The target is the bifunctional 4-hydroxy-2-oxoglutarate aldolase/2-dehydro-3-deoxy-phosphogluconate aldolase from Alicyclobacillaceae.

Target sequence: MNVSELFTQAKVVAVVRKIPRESFLDVMDALVNGGIRAIEITMDSTDAASGIADLNRRYGDQVVVGAGTVFAKEQVREAVDAGAKFLVCPHLDVSLIEQSLKLNCPLVPGVFTPTEIHTALAAGAEVVKVFPASSLGASFVRDVLGPFAGLQMMVTGGLNVNNFLDFLQAGAIAVGMGSSLFPRADIEMKNWSAITKKAKQLLSLST

Starting minibinder, 80 residues: MSDWEREFYRRLYFPEPDYKIPADRLYVGLKALVKAGVERAEAERYYREAVEDFKRAGEINPSEEEDLRDLWERVKPNLR

All structures and binding outcomes described here are computed predictions, and none has been measured.

Round 1 makes the replacement I21L in a loop of the binder. The I21L variant is predicted to bind the target less tightly than the starting design. I21 rests against S179 and P183 in a target loop, and leucine keeps these neighbours while also reaching S180. Touching more of the target is therefore no guarantee of a better fit. The two side chains are the same size, but isoleucine branches next to the backbone and leucine one carbon further out, so the difference may lie in shape. The starting design remains the current lead.

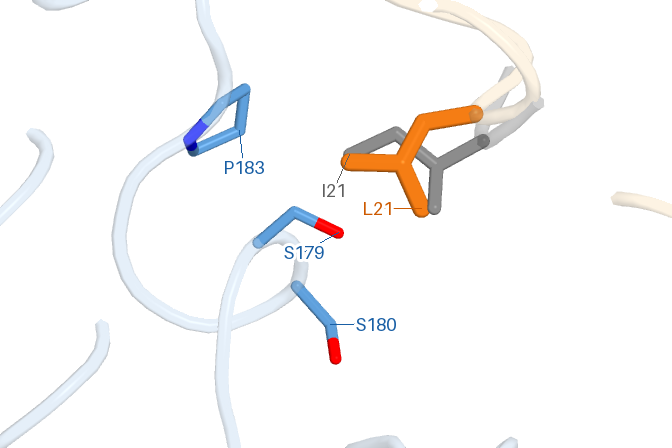
The binder's I21L beside target S179, S180 and P183, with the old side chain in gray, the new one in orange and target residues in blue. Here and below, any dashes link polar atoms that lie close in one sampled model; the discussion ignores those that don't recur across predictions.

Round 2 combines I21V with L79F, near the binder's C terminus. As a result of the pair, predicted affinity increases. Valine keeps the early branch of isoleucine but is a carbon smaller, and here it stays on target S179 while letting go of P183. Position 79 has no lasting contact with the target as either leucine or phenylalanine. A compact side chain may suit position 21, but the contacts do not explain the gain, and neither replacement can be credited alone. Both are carried forward.

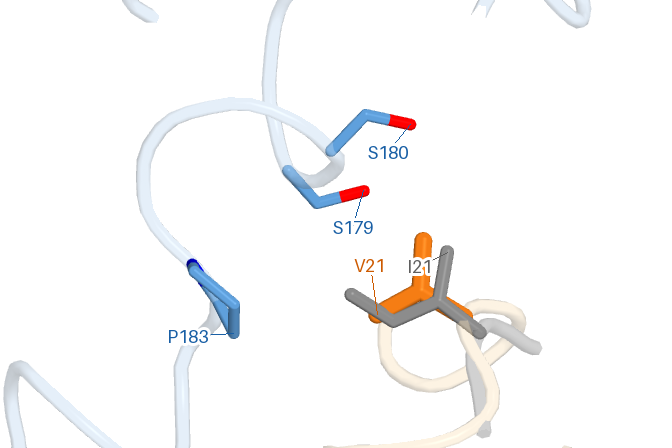
The binder's I21V beside target S179, S180 and P183.

Round 3 introduces E59Y in a binder loop and E64K in helix 4. Together they are expected to weaken the complex greatly. In the current lead, E59 only grazes target N162, whereas E64 lies against target V161 and forms a hydrogen bond with N162. The variant cannot be placed on the target with confidence, so its new contacts are unknown. Suspicion falls on the charge reversal at the more engaged position, 64, although this round cannot separate the two replacements. Neither is kept.

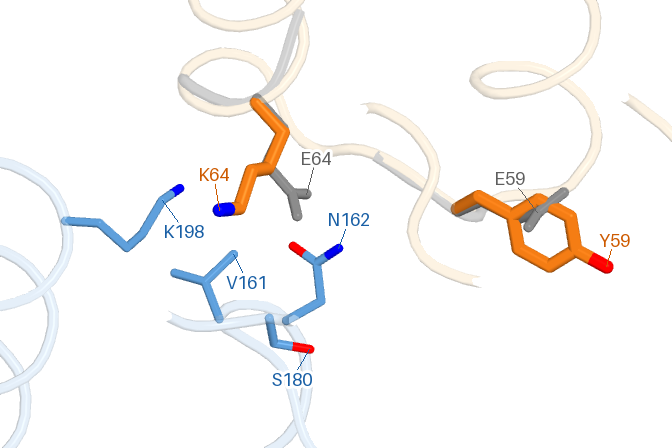
The binder's E64K and E59Y, overlaid on the current lead's pose, with target V161, N162, S180 and K198.

Round 4 tests two loop replacements, Y19T and I60V. Compared with the current lead, the variant ranks lower for predicted binding. Binder Y19 lies against target R184 and hydrogen-bonds to target E188. Threonine still touches R184 but loses the hydrogen bond, presumably because its hydroxyl sits much closer to the backbone. Binder K31 also ends up near R184, bringing positive charges together. Position 60 merely brushes target N162 before and after, so Y19T is the likelier cause, though it is not tested alone. Both replacements are dropped.

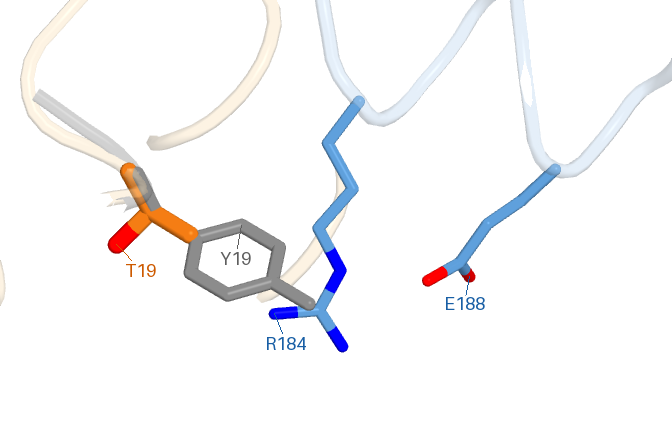
The binder's Y19T beside target R184 and E188.

Round 5 makes E64K by itself. The predicted outcome is a large loss of binding to the target. As in round 3, no reliable bound arrangement emerges, which shows that this replacement is enough to cause such a loss without E59Y. Glutamate can accept a hydrogen bond from target N162 while resting against V161. Lysine is longer, oppositely charged and unable to accept a hydrogen bond with its charged tip, so it probably cannot fill the same role. The binder retains E64.

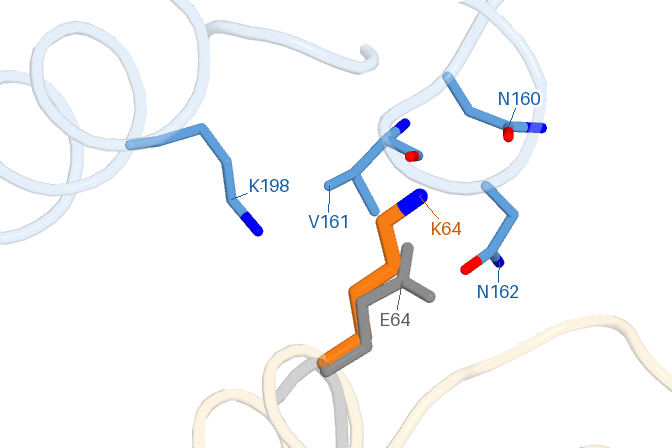
The binder's E64K, overlaid on the current lead's pose, with target N160, V161, N162 and K198.

Round 6 pairs Y27M in helix 2 with I60N in a loop. Once these are in the sequence, modelled affinity is far lower. Binder Y27 spreads across target A185, E188 and M189 and hydrogen-bonds to E188, while I60 has only a glancing contact with target N162. The variant's position on the target is too uncertain to read contacts from. Methionine offers neither a flat ring nor a hydroxyl, so losing the tyrosine is a plausible cause, but a polar asparagine at 60 could also unsettle the binder's own loop. The current lead stands.

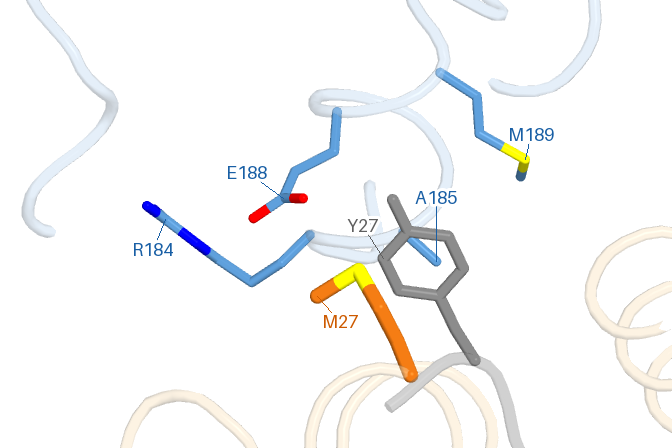
The binder's Y27M beside target R184, A185, E188 and M189.

Round 7 brings together Y19A and the helix 2 replacement D24E. The variant is predicted to bind much less tightly than the current lead. Binder D24 sits against target P183 and R184 and hydrogen-bonds to the backbone of R184 and A185. Backbone groups have little freedom to follow a moving partner, so the extra carbon of glutamate could spoil this geometry even though the charge is conserved. Alanine at 19, meanwhile, removes the ring and hydroxyl that meet target R184 and E188. The variant yields no trustworthy placement, and either replacement or both could be responsible. Neither is carried forward.

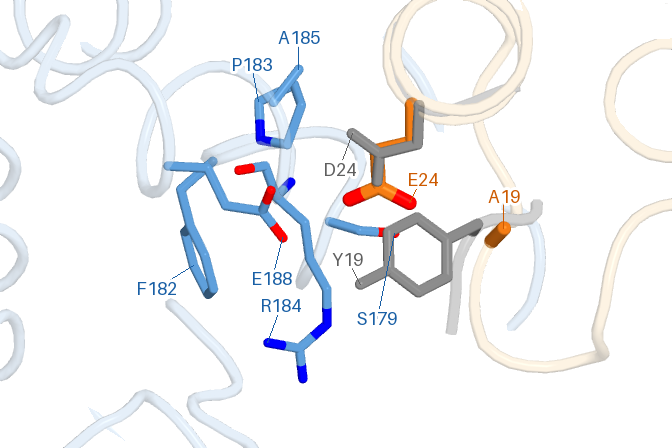
The binder's D24E and Y19A, overlaid on the current lead's pose, with target residues including P183, R184, A185 and E188.

Round 8 combines V21L with S63G in helix 4. As a result, computed affinity decreases. Leucine touches target P183 as well as S179, but binder A23 loses its own contact with P183. Glycine, having no side chain, gives up the hydrogen bond from S63 to target Q201 and may loosen the helix, where neighbouring E64 slips off target V161. The result agrees with round 1 in disfavoring leucine at 21, although S63G may share the blame. Both are set aside.

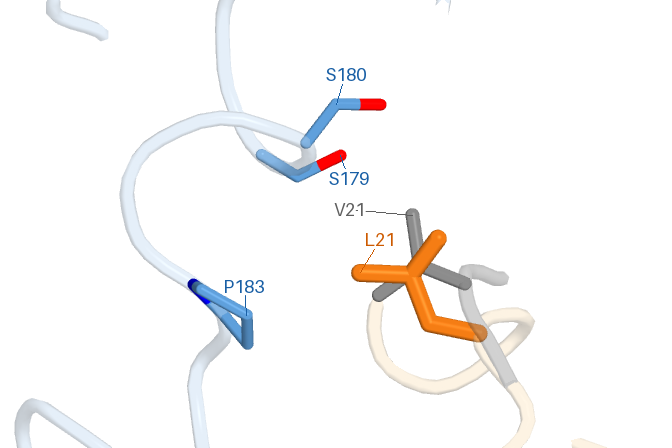
The binder's V21L beside target S179, S180 and P183.

Round 9 makes the single replacement V28F in helix 2. It is expected to strengthen the complex. Valine has no persistent contact with the target, whereas phenylalanine reaches target R184 and E188. Although these residues have charged tips, their stems are hydrocarbon, and an aromatic ring can lie against them. The gain probably comes from covering surface that valine is too short to reach, right beside the patch held by binder Y27. F28 becomes part of the current lead.

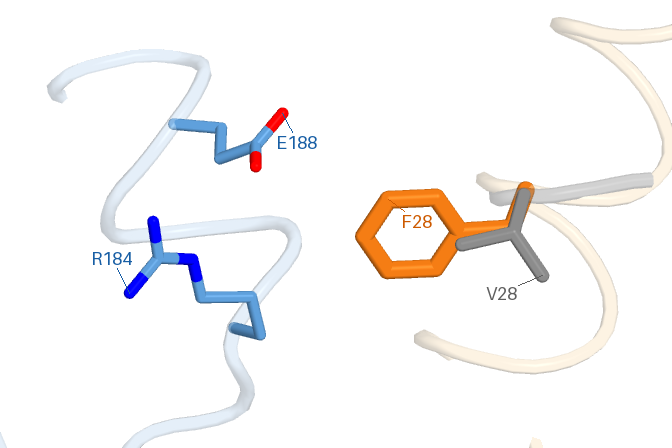
The binder's V28F beside target R184 and E188.

Round 10 tests V21Y along with D70L in helix 4. Set against the current lead, the variant ranks far lower for predicted binding. In the current lead, V21 now touches both S179 and P183 of the target, and D70 hydrogen-bonds to target N191. Tyrosine may be too bulky for the place that valine occupies, and a leucine side chain cannot form the hydrogen bond. Both explanations are tentative, because the variant has no well-defined binding position and the replacements come together. Neither is retained.

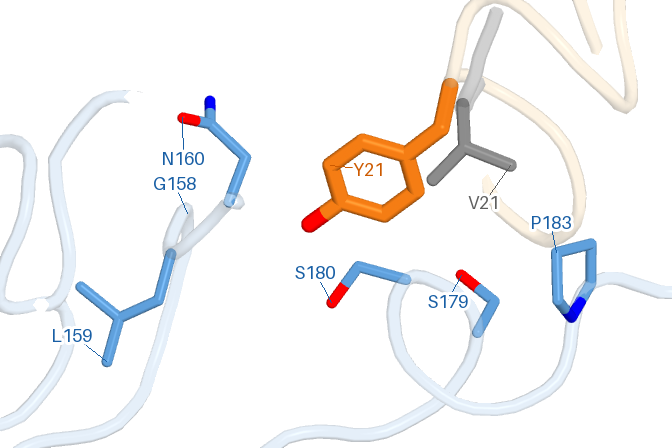
The binder's V21Y beside target G158, L159, N160, S179, S180 and P183.

Round 11 introduces Y19W and S63Y. The modelled outcome is a loss of binding. Despite its larger ring system, tryptophan only skims target R184, against which tyrosine rests. At position 63, tyrosine leans on target Q201 but does not reproduce the hydrogen bond made by serine. Binder V21 also loses contact with target P183. Added bulk seems to disturb the existing fit, though the share of each replacement is unknown. The current lead is unchanged.

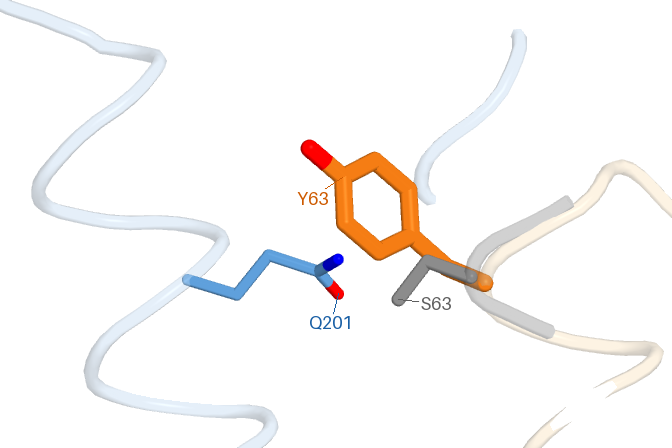
The binder's S63Y beside target Q201.

Round 12 makes two replacements in helix 2, A23L and A32V. With these in the sequence, predicted affinity is higher. A23 touches target P183, and leucine extends that contact to target A185. Proline and alanine present a nonpolar surface that should suit a longer hydrophobic side chain. Position 32 makes no sustained target contact in either form, so A23L is the more obvious contributor, but an effect of V32 within the binder cannot be excluded. The gain comes despite the loss of a backbone hydrogen bond between binder E59 and target N162 and a salt bridge between binder D67 and target K197. Both replacements join the current lead.

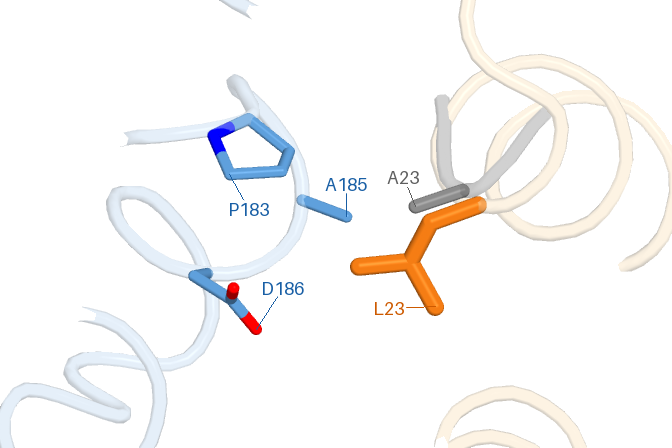
The binder's A23L beside target P183, A185 and D186.

Round 13 makes N78E in helix 4. The variant is predicted to bind about as tightly as the current lead. Neither asparagine nor glutamate engages the target steadily from this position. Elsewhere, target E188 loses its hydrogen bond with binder Y27 and its salt bridge with binder K31. Since this has little effect on the outcome, those polar links may matter less than the packing around them. N78E is not adopted.

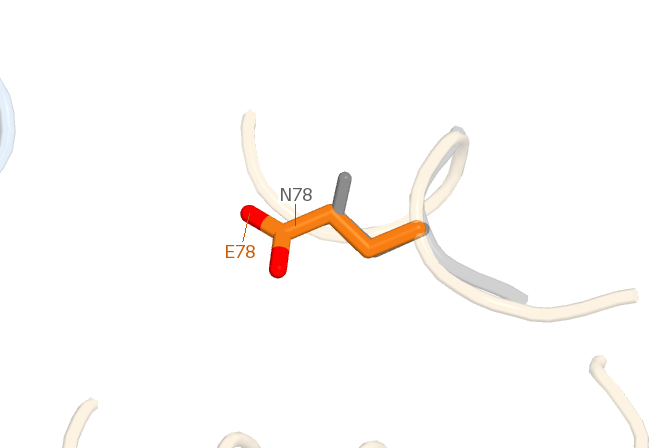
The binder's N78E, with no target residue near enough to draw.

Round 14 combines M1P at the binder's N terminus with A50G in helix 3. With these replacements, computed affinity roughly holds. Neither position has a stable contact with the target before or after. Glycine generally makes a helix less stable than alanine does, but no such cost shows in the predicted binding of this pair. The current lead stays as it is.

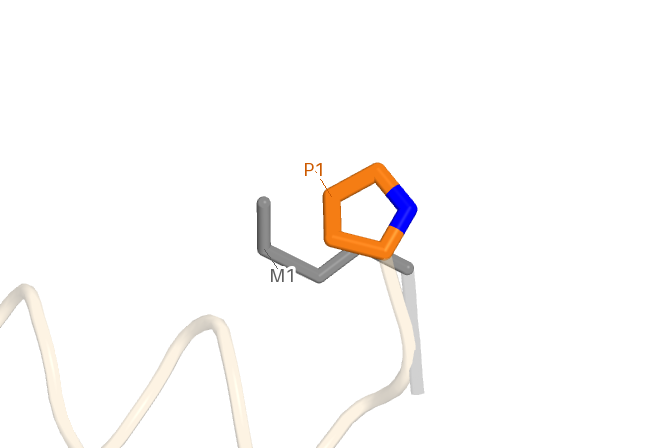
The binder's M1P, with no target residue near enough to draw.

Round 15 makes M1P by itself. The replacement is expected to weaken the complex greatly. M1 has no regular contact with the target, yet the variant cannot be positioned reliably. The contacts do not explain this, and the same proline is tolerated alongside A50G in round 14. The result may reflect the sensitivity of the prediction more than any binding role for the N terminus. M1P is not kept.

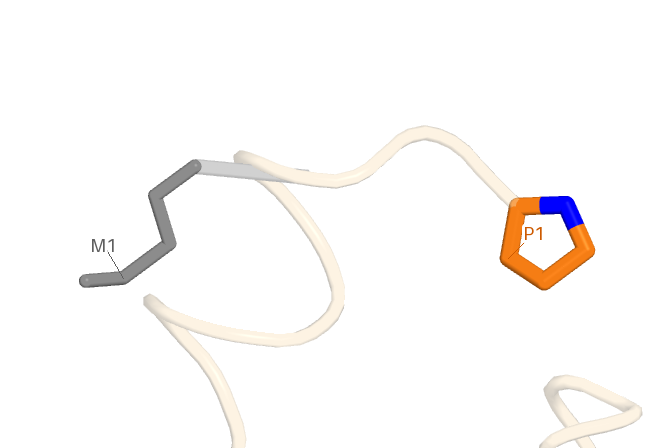
The binder's M1P, overlaid on the current lead's pose, with no target residue near enough to draw.

The best design overall is the one from round 12, which carries I21V, A23L, V28F, A32V and L79F. It ranks far above the starting design for predicted binding, and its interface is modelled with confidence.

Final sequence: MSDWEREFYRRLYFPEPDYKVPLDRLYFGLKVLVKAGVERAEAERYYREAVEDFKRAGEINPSEEEDLRDLWERVKPNFR

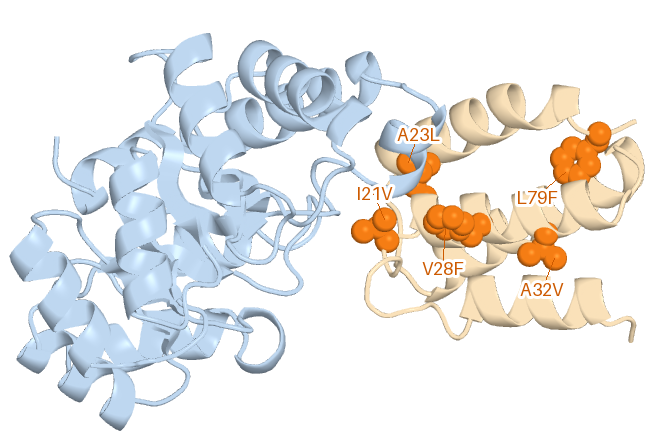
The whole final complex, with the target in pale blue, the binder in pale orange and the side chains that differ from the start as orange spheres.

The predictions favor a binder that covers the target from P183 to M189 with helix 2 and the loop before it. Binder position 23 suits a hydrophobic side chain such as leucine, against target P183 and A185. Position 28 benefits from a phenylalanine against target R184, the only gain traced to a single replacement. Around these, the predictions favor keeping the binder's short D24, bonded to the backbone of target R184 and A185, its Y27 across target A185, E188 and M189, and its Y19 on target R184, although the evidence for each comes from paired replacements. Binder position 21 does best with a compact side chain branched next to the backbone, and its valine ends up against target S180 and P183.

On helix 4, the clearest preference is for glutamate at binder position 64, facing target V161 and N162. The final model also has binder N61 hydrogen-bonded to target N162, binder D67 paired with target K198, binder K31 paired with target E188, and binder L71 and R74 against target M189, but none of these binder positions is tested directly.

The predictions argue against lysine at binder position 64 and leucine at 21. With less certainty, they also disfavor a bulky ring at 21, a longer acid at 24, giving up the tyrosines at 19 and 27, and removing the small polar side chains at 63 and 70. Extra bulk is favored where it reaches uncovered target surface while leaving the central contacts in place.